# Replacements in a minibinder against a DUF302 protein

The site on this DUF302 domain-containing protein from Nitratidesulfovibrio posed a problem of mixed chemistry. Its helices and loops set nonpolar side chains, which favor burial, beside charged groups, which need water or a polar partner. An 87-residue minibinder had to accommodate both.

Target sequence: MIEARSGGVVCVTCQGTVPEVWERLLRTLDDMSVPVFCTVDHAANAERAGLRMPATRVVTFGNPAVGTLLMLEAASIAMDLPLRMLVREAEGVTVLSYARPEALAARHGIDPSFPPVEKVSTFMAGLAESVRTGR

Starting binder: MHHHHYSGITREEYNRLLSAALDLLFALQREEELDLDSYSPDERIVIIKIARFFYNDKEELKKVTGGQFVEALRIALEEFAKEKAAQ

Modelled complex:
């Protein structure tokens, strides 16, 4: 579950419960001075609608300068920014997921060798690894 | 940036300079020093040109915003391209 799927989504299995991994993710972003824009608790939203689902949380975050450079390269990428990570429960384990930045960029005609794409790719992979292990 | 094609700078050169400029952005935002010895001469020139926008007359680091950085990058690349063409 570490490997990217066809279609450009990376999924990794994390040590810890969803609440533990979620708090670790937020703390890690804060430690890295990365602005968080919003969070969504899908299970809580489902509960308000009278429905049940496994724990499922999304955080949006990003560096506005990097985001701007991407949007200046291809305006349509704005529909897929800011960056996001998903933390959810799946069959008793915690799974963290994100869109592979190269695939995201390619959908908007941005060459994966464009430096903002490479910097985001390295950042997302490093963030996911730090959160996965709890280190 | 639809203007990433600067006269006298290849796409590959632009990418290398932009990559170095982004390292500067992250260093400025974290208030960390950048090790200039690890950069090529051309990369150092662009880094220095950008950095000048972010220090006041007392050499104190100013607040770094994304808009100010992108504008500084554009100006620095234009100057660099003109200087290279004059060589």

All structures and binding effects were computed, and none was measured. Each variant was built from and compared with the reference, meaning the best design up to that point. Replacements always refer to the binder, and the residues they touched belong to the target.

## 1. M1H and F26R

Binder M1, in a loop, lay against target L72, and F26 in helix 1 against V66 and K119. The binder bearing M1H and F26R was predicted to underperform the reference by a wide margin. It could not be placed reliably on the target. Arginine may have been repelled by K119, although the effect of M1H could not be separated.

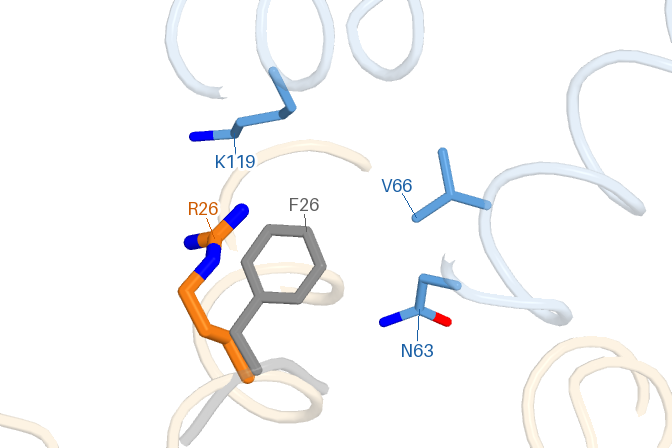
F26R laid onto the earlier pose near N63, V66 and K119, with the old side chain gray, the new one orange and target residues blue. These views use one predicted model apiece and draw its polar contacts as dashes; a bond that most other predictions lack is treated as absent in the text.

## 2. L22M and Y55K

Binder L22 in helix 1 touched target P115, P116 and K119, while loop residue Y55 had no lasting contact. Together, L22M and Y55K appeared to improve predicted binding, and both were carried forward. M22 kept leucine's partners and added V66 and L69, and binder L18 also gained L69. K55 stayed off the target, so methionine's longer, flexible chain was the likelier cause, though it was not tested alone.

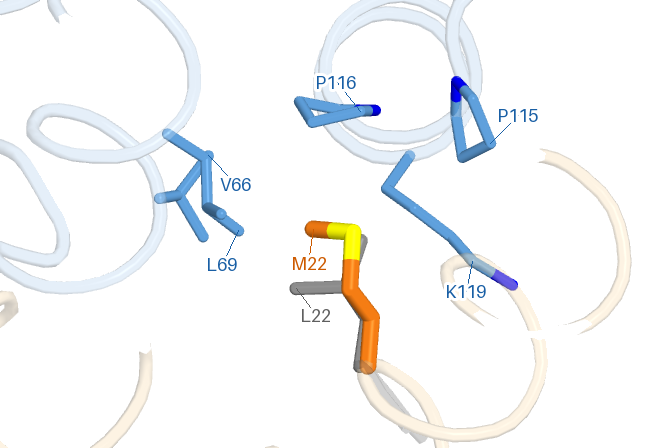
L22M with target V66, L69, P115, P116 and K119.

## 3. R11N, Y14M and D23G

In helix 1, R11 formed a salt bridge with target E73, D23 formed one with K119, and Y14 grazed F114. The variant with R11N, Y14M and D23G was modelled as a much weaker binder than the reference. Its position on the target was uncertain. Removing both charges plausibly contributed, and glycine may also have loosened the helix.

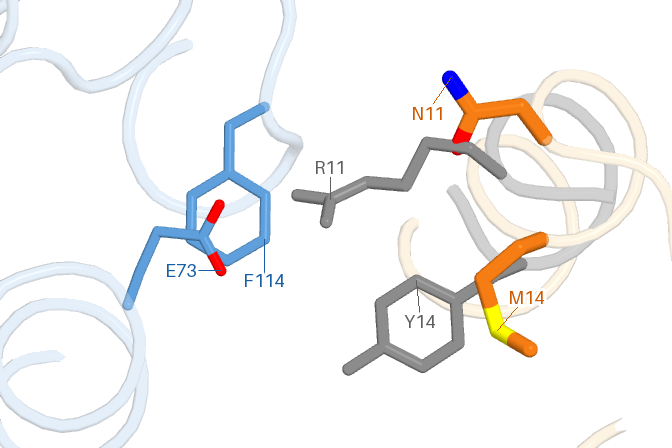
R11N and Y14M laid onto the earlier pose near target E73 and F114.

## 4. Y14W, N15V and S19Y

Binder Y14 brushed target F114, N15 and S19 rested on P115, and S19 also hydrogen-bonded to K119. The binder bearing Y14W, N15V and S19Y fell far below the reference in the prediction. No credible complex emerged. Tyrosine may have been too large for serine's close-fitting position, but any of the three could have been responsible.

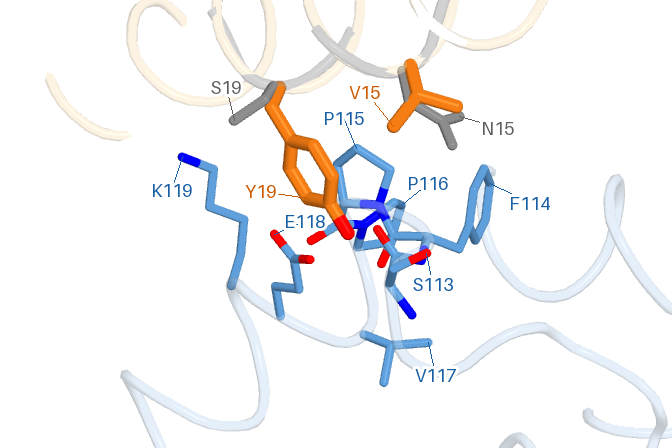
S19Y and N15V laid onto the earlier pose beside target residues S113 to K119.

## 5. L18I and G67S

Binder L18 in helix 1 met target L69, F114, P115 and P116, and G67 in helix 3 just reached T68. L18I with G67S appeared to impair predicted binding. I18 retained only the prolines, S67 made no stable contact, and the hydrogen bond from binder S19 to K119 disappeared. Isoleucine branches nearer the backbone, which may have shortened its reach, though G67S could have shared the blame.

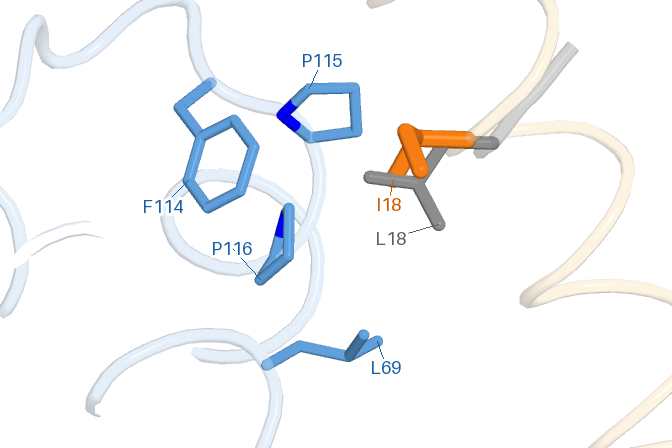
L18I with target L69, F114, P115 and P116.

## 6. H3N, S19D and F26Y

Binder loop residue H3 had no regular partner, S19 touched target P115 and hydrogen-bonded to K119, and F26 lay on V66 and K119. The variant with H3N, S19D and F26Y was expected to be far weaker than the reference. It had no dependable docked arrangement. Aspartate might have paired with K119, but burying its charge against proline, or a tyrosine hydroxyl near valine, could have cost more.

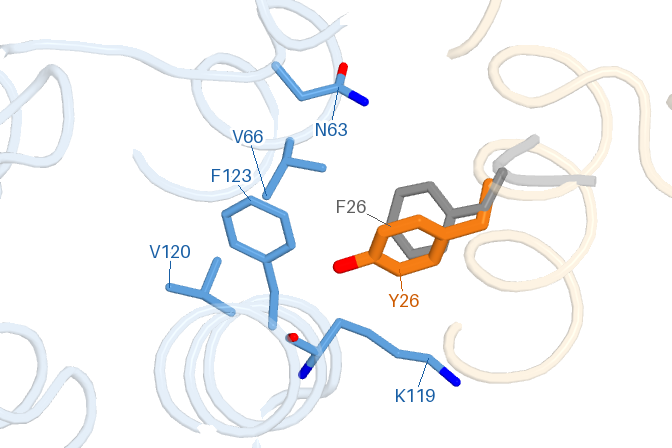
F26Y laid onto the earlier pose near target N63, V66, K119, V120 and F123.

## 7. M22V and R52Q

Binder M22 spanned target V66, L69, P115, P116 and K119, whereas R52 in helix 2 made no persistent contact. The binder bearing M22V and R52Q was computed to underperform the reference. V22 touched only K119, and Q52 remained off the target. Binder Q29 gained packing and a backbone hydrogen bond with target S33, evidently without compensating. Valine was probably too short to fill the space methionine had occupied.

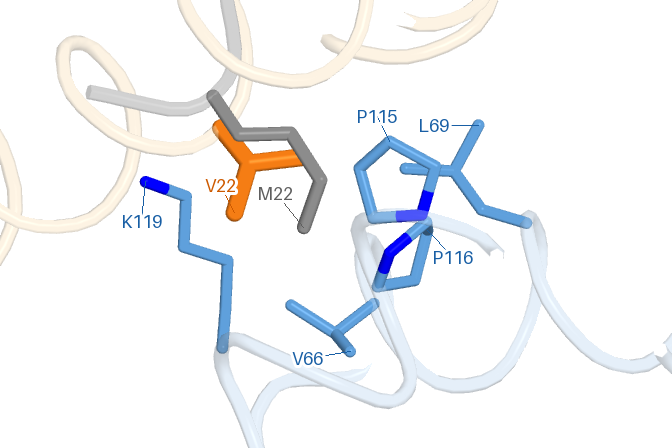
M22V with target V66, L69, P115, P116 and K119.

## 8. D23W

Binder D23 in helix 1 was paired with the positive charge of target K119. D23W appeared to impair predicted binding severely. The binding geometry became uncertain. As the only replacement, it showed the sensitivity of this position, though lost charge and added bulk were both plausible causes.

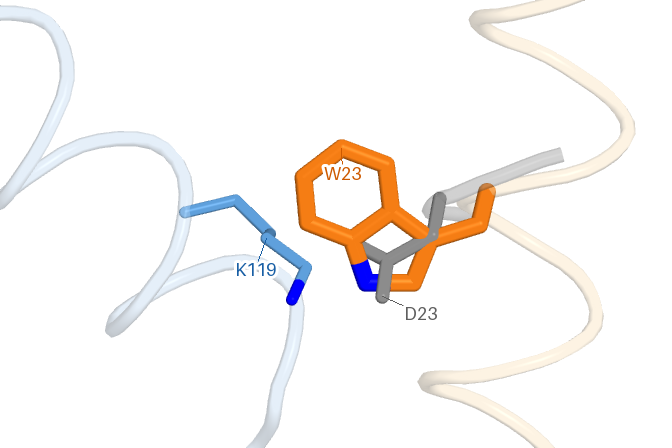
D23W with target K119.

## 9. N15V and L25Y

Along helix 1, N15 rested on target P115 and L25 on A65. The variant with N15V and L25Y was predicted to be much the weaker binder. It lacked a trustworthy placement, as had the earlier variant containing N15V. Valine's branching may have suited the helix poorly, or tyrosine may have crowded A65; neither was tested alone.

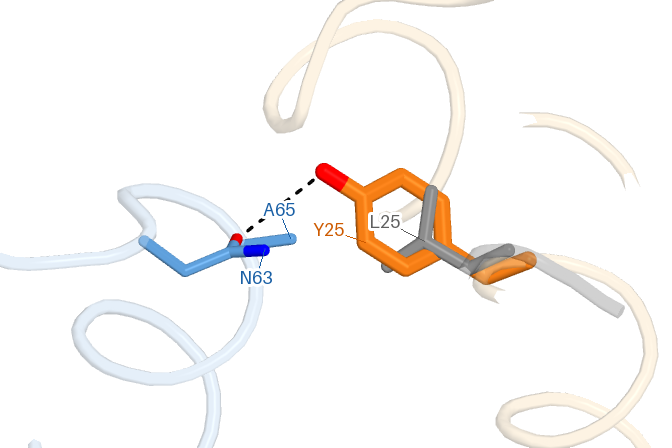
L25Y with target N63 and A65.

## 10. L18F and G66Y

Binder L18 contacted target L69, F114, P115 and P116, and binder G66 in helix 3 skimmed P64, A65 and T68. The binder bearing L18F and G66Y greatly underperformed the reference in the modelling. No convincing bound structure was obtained. Either aromatic ring could have overfilled its space, particularly where glycine had let the backbone approach the target.

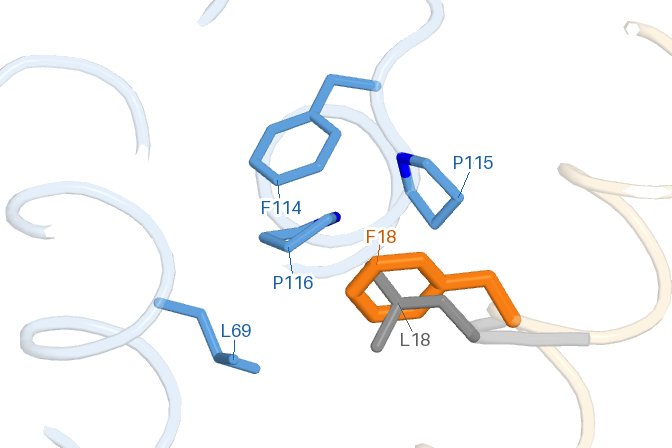
L18F with target L69, F114, P115 and P116.

## 11. N15Y

Binder N15 in helix 1 touched only target P115. N15Y appeared to improve predicted binding and became part of the reference. Y15 extended over S113, F114 and P115, while binder R11 switched its salt bridge from E73 to D111. The broad ring probably covered this stretch better than asparagine, with a hydroxyl compatible with its polar edge.

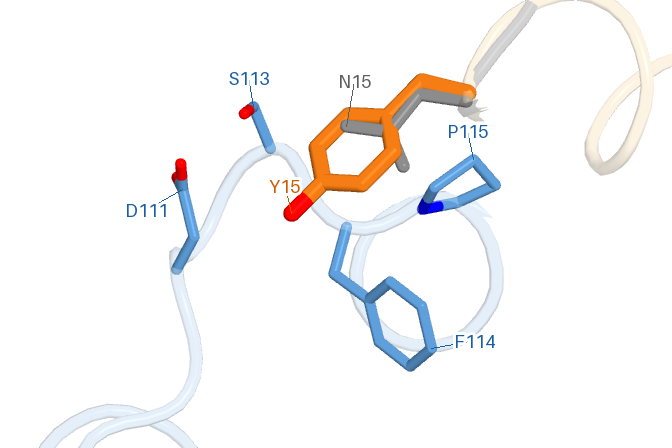
N15Y with target D111, S113, F114 and P115.

## 12. G66A

Binder G66 in helix 3 made only glancing contact with target P64 and A65. The G66A variant was computed to be neither clearly stronger nor weaker, so the reference stood. A66 settled against both residues. There was apparently room for a methyl group, but it may have buried too little surface to matter.

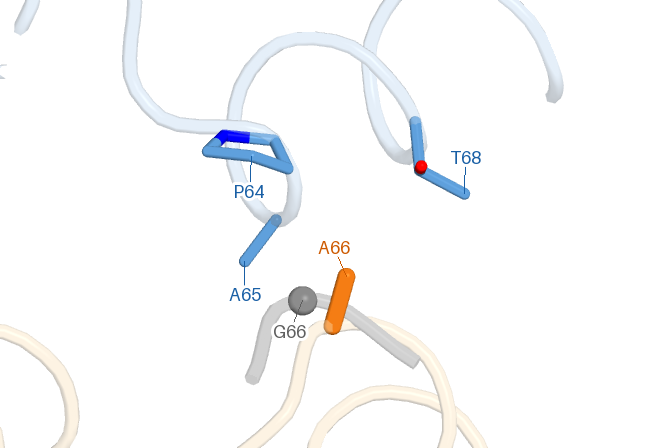
G66A with target P64, A65 and T68.

## 13. R11K, G66A and Q68N

Binder R11 paired with target D111, G66 grazed P64 and A65, and Q68 in helix 3 had no consistent partner. The binder bearing R11K, G66A and Q68N was predicted to outperform the reference, and all three were kept. K11 preserved the salt bridge, A66 lay against P64 and A65, and N68 stayed off the target. Since G66A alone had made little difference, the gain presumably involved the other replacements or the combination. The contacts did not explain it.

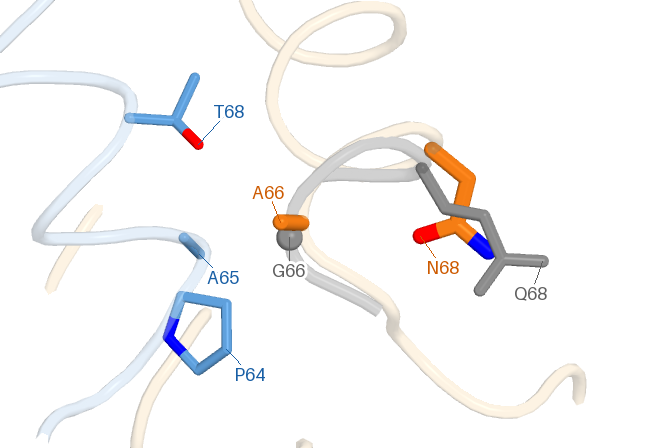
G66A and Q68N near target P64, A65 and T68.

## 14. H3W

Binder H3, in the N-terminal loop, had no sustained contact with the target. H3W appeared to have essentially no effect on predicted binding and was not retained. W3 also found no partner, so its large nonpolar surface probably had nothing on the target to cover.

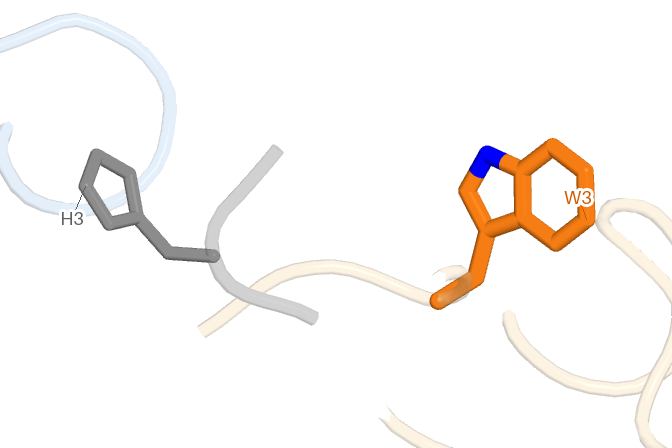
H3W with the old binder laid onto the new pose and no target residue near enough to draw.

## 15. M22Y

Binder M22 lay among target V66, L69, P115, P116 and K119. The M22Y variant was modelled as far weaker than the reference. It could not be positioned with confidence. Taken with the leucine and valine results, this suggested a space that needed length and flexibility and could not accept a rigid phenol ring.

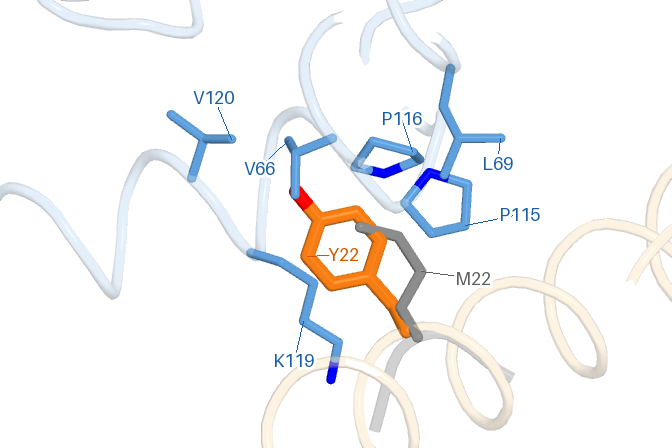
M22Y with target V66, L69, P115, P116, K119 and V120.

## 16. Y15L

Binder Y15 covered target D111, S113, F114 and P115 in this reference. The binder bearing Y15L was expected to underperform it. L15 kept F114 and P115 but lost D111 and S113, and the salt bridge from binder K11 to D111 vanished. Hydrophobicity alone seemed insufficient here: tyrosine probably both reached the polar loop residues and supported the neighboring ion pair.

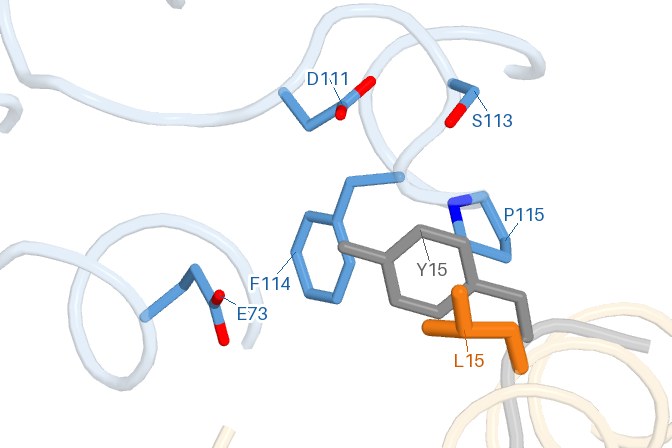
Y15L with target E73, D111, S113, F114 and P115.

## 17. Y15N, M22V and V70A

Binder Y15 touched target D111, S113, F114 and P115, and M22 touched V66, L69, P115, P116 and K119. V70 in helix 3 rested on T68. Y15N, M22V and V70A together appeared to impair predicted binding greatly. N15 kept only P115, V22 kept only K119, and A70 had no lasting contact. Each side chain was smaller, and the losses in packing probably accumulated.

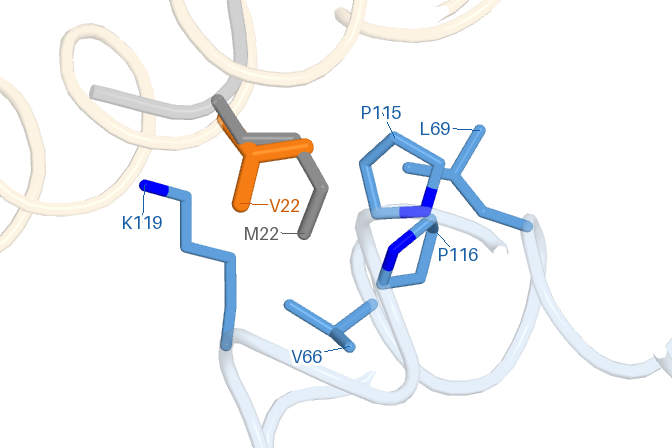
M22V with target V66, L69, P115, P116 and K119.

## The resulting design

Variant 13 was the best overall, carrying R11K, N15Y, L22M, Y55K, G66A and Q68N. It was predicted to bind far better than the starting design, with a confidently modelled interface.

Final binder: MHHHHYSGITKEEYYRLLSAAMDLLFALQREEELDLDSYSPDERIVIIKIARFFKNDKEELKKVTAGNFVEALRIALEEFAKEKAAQ

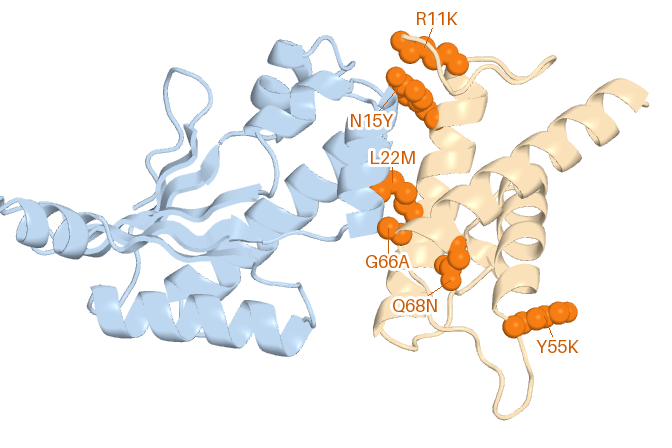
The final complex, with the target pale blue, the binder pale orange and side chains differing from the start as orange spheres.

## What the predictions favored

Binder helix 1 carried most of the interface, wrapping target P115 and P116 in nonpolar side chains. The predictions favored tyrosine at 15 to reach the adjoining loop, leucine at 18, and a long, flexible methionine at 22 to extend to target V66 and L69. Polar partners flanked this core: a positive residue at 11 for target D111, and serine at 19 and aspartate at 23 for K119.

Binder L25, F26 and Q29 continued the interface over target A65, V66 and N63, while small side chains at 66 and 70 in helix 3 met P64, A65 and T68. Support for these choices was thinner, since most were changed only alongside other residues and Q29 was never replaced.

The clearest things to avoid were tyrosine at 22, tryptophan at 23, and leucine or asparagine in place of Y15. Valine at 15 or 22, isoleucine at 18, and aromatic replacements at 18, 19, 25 or 66 were also disfavored, though only in combinations. Overall, the predictions favored side chains sized to each space, with charged partners kept for target D111 and K119.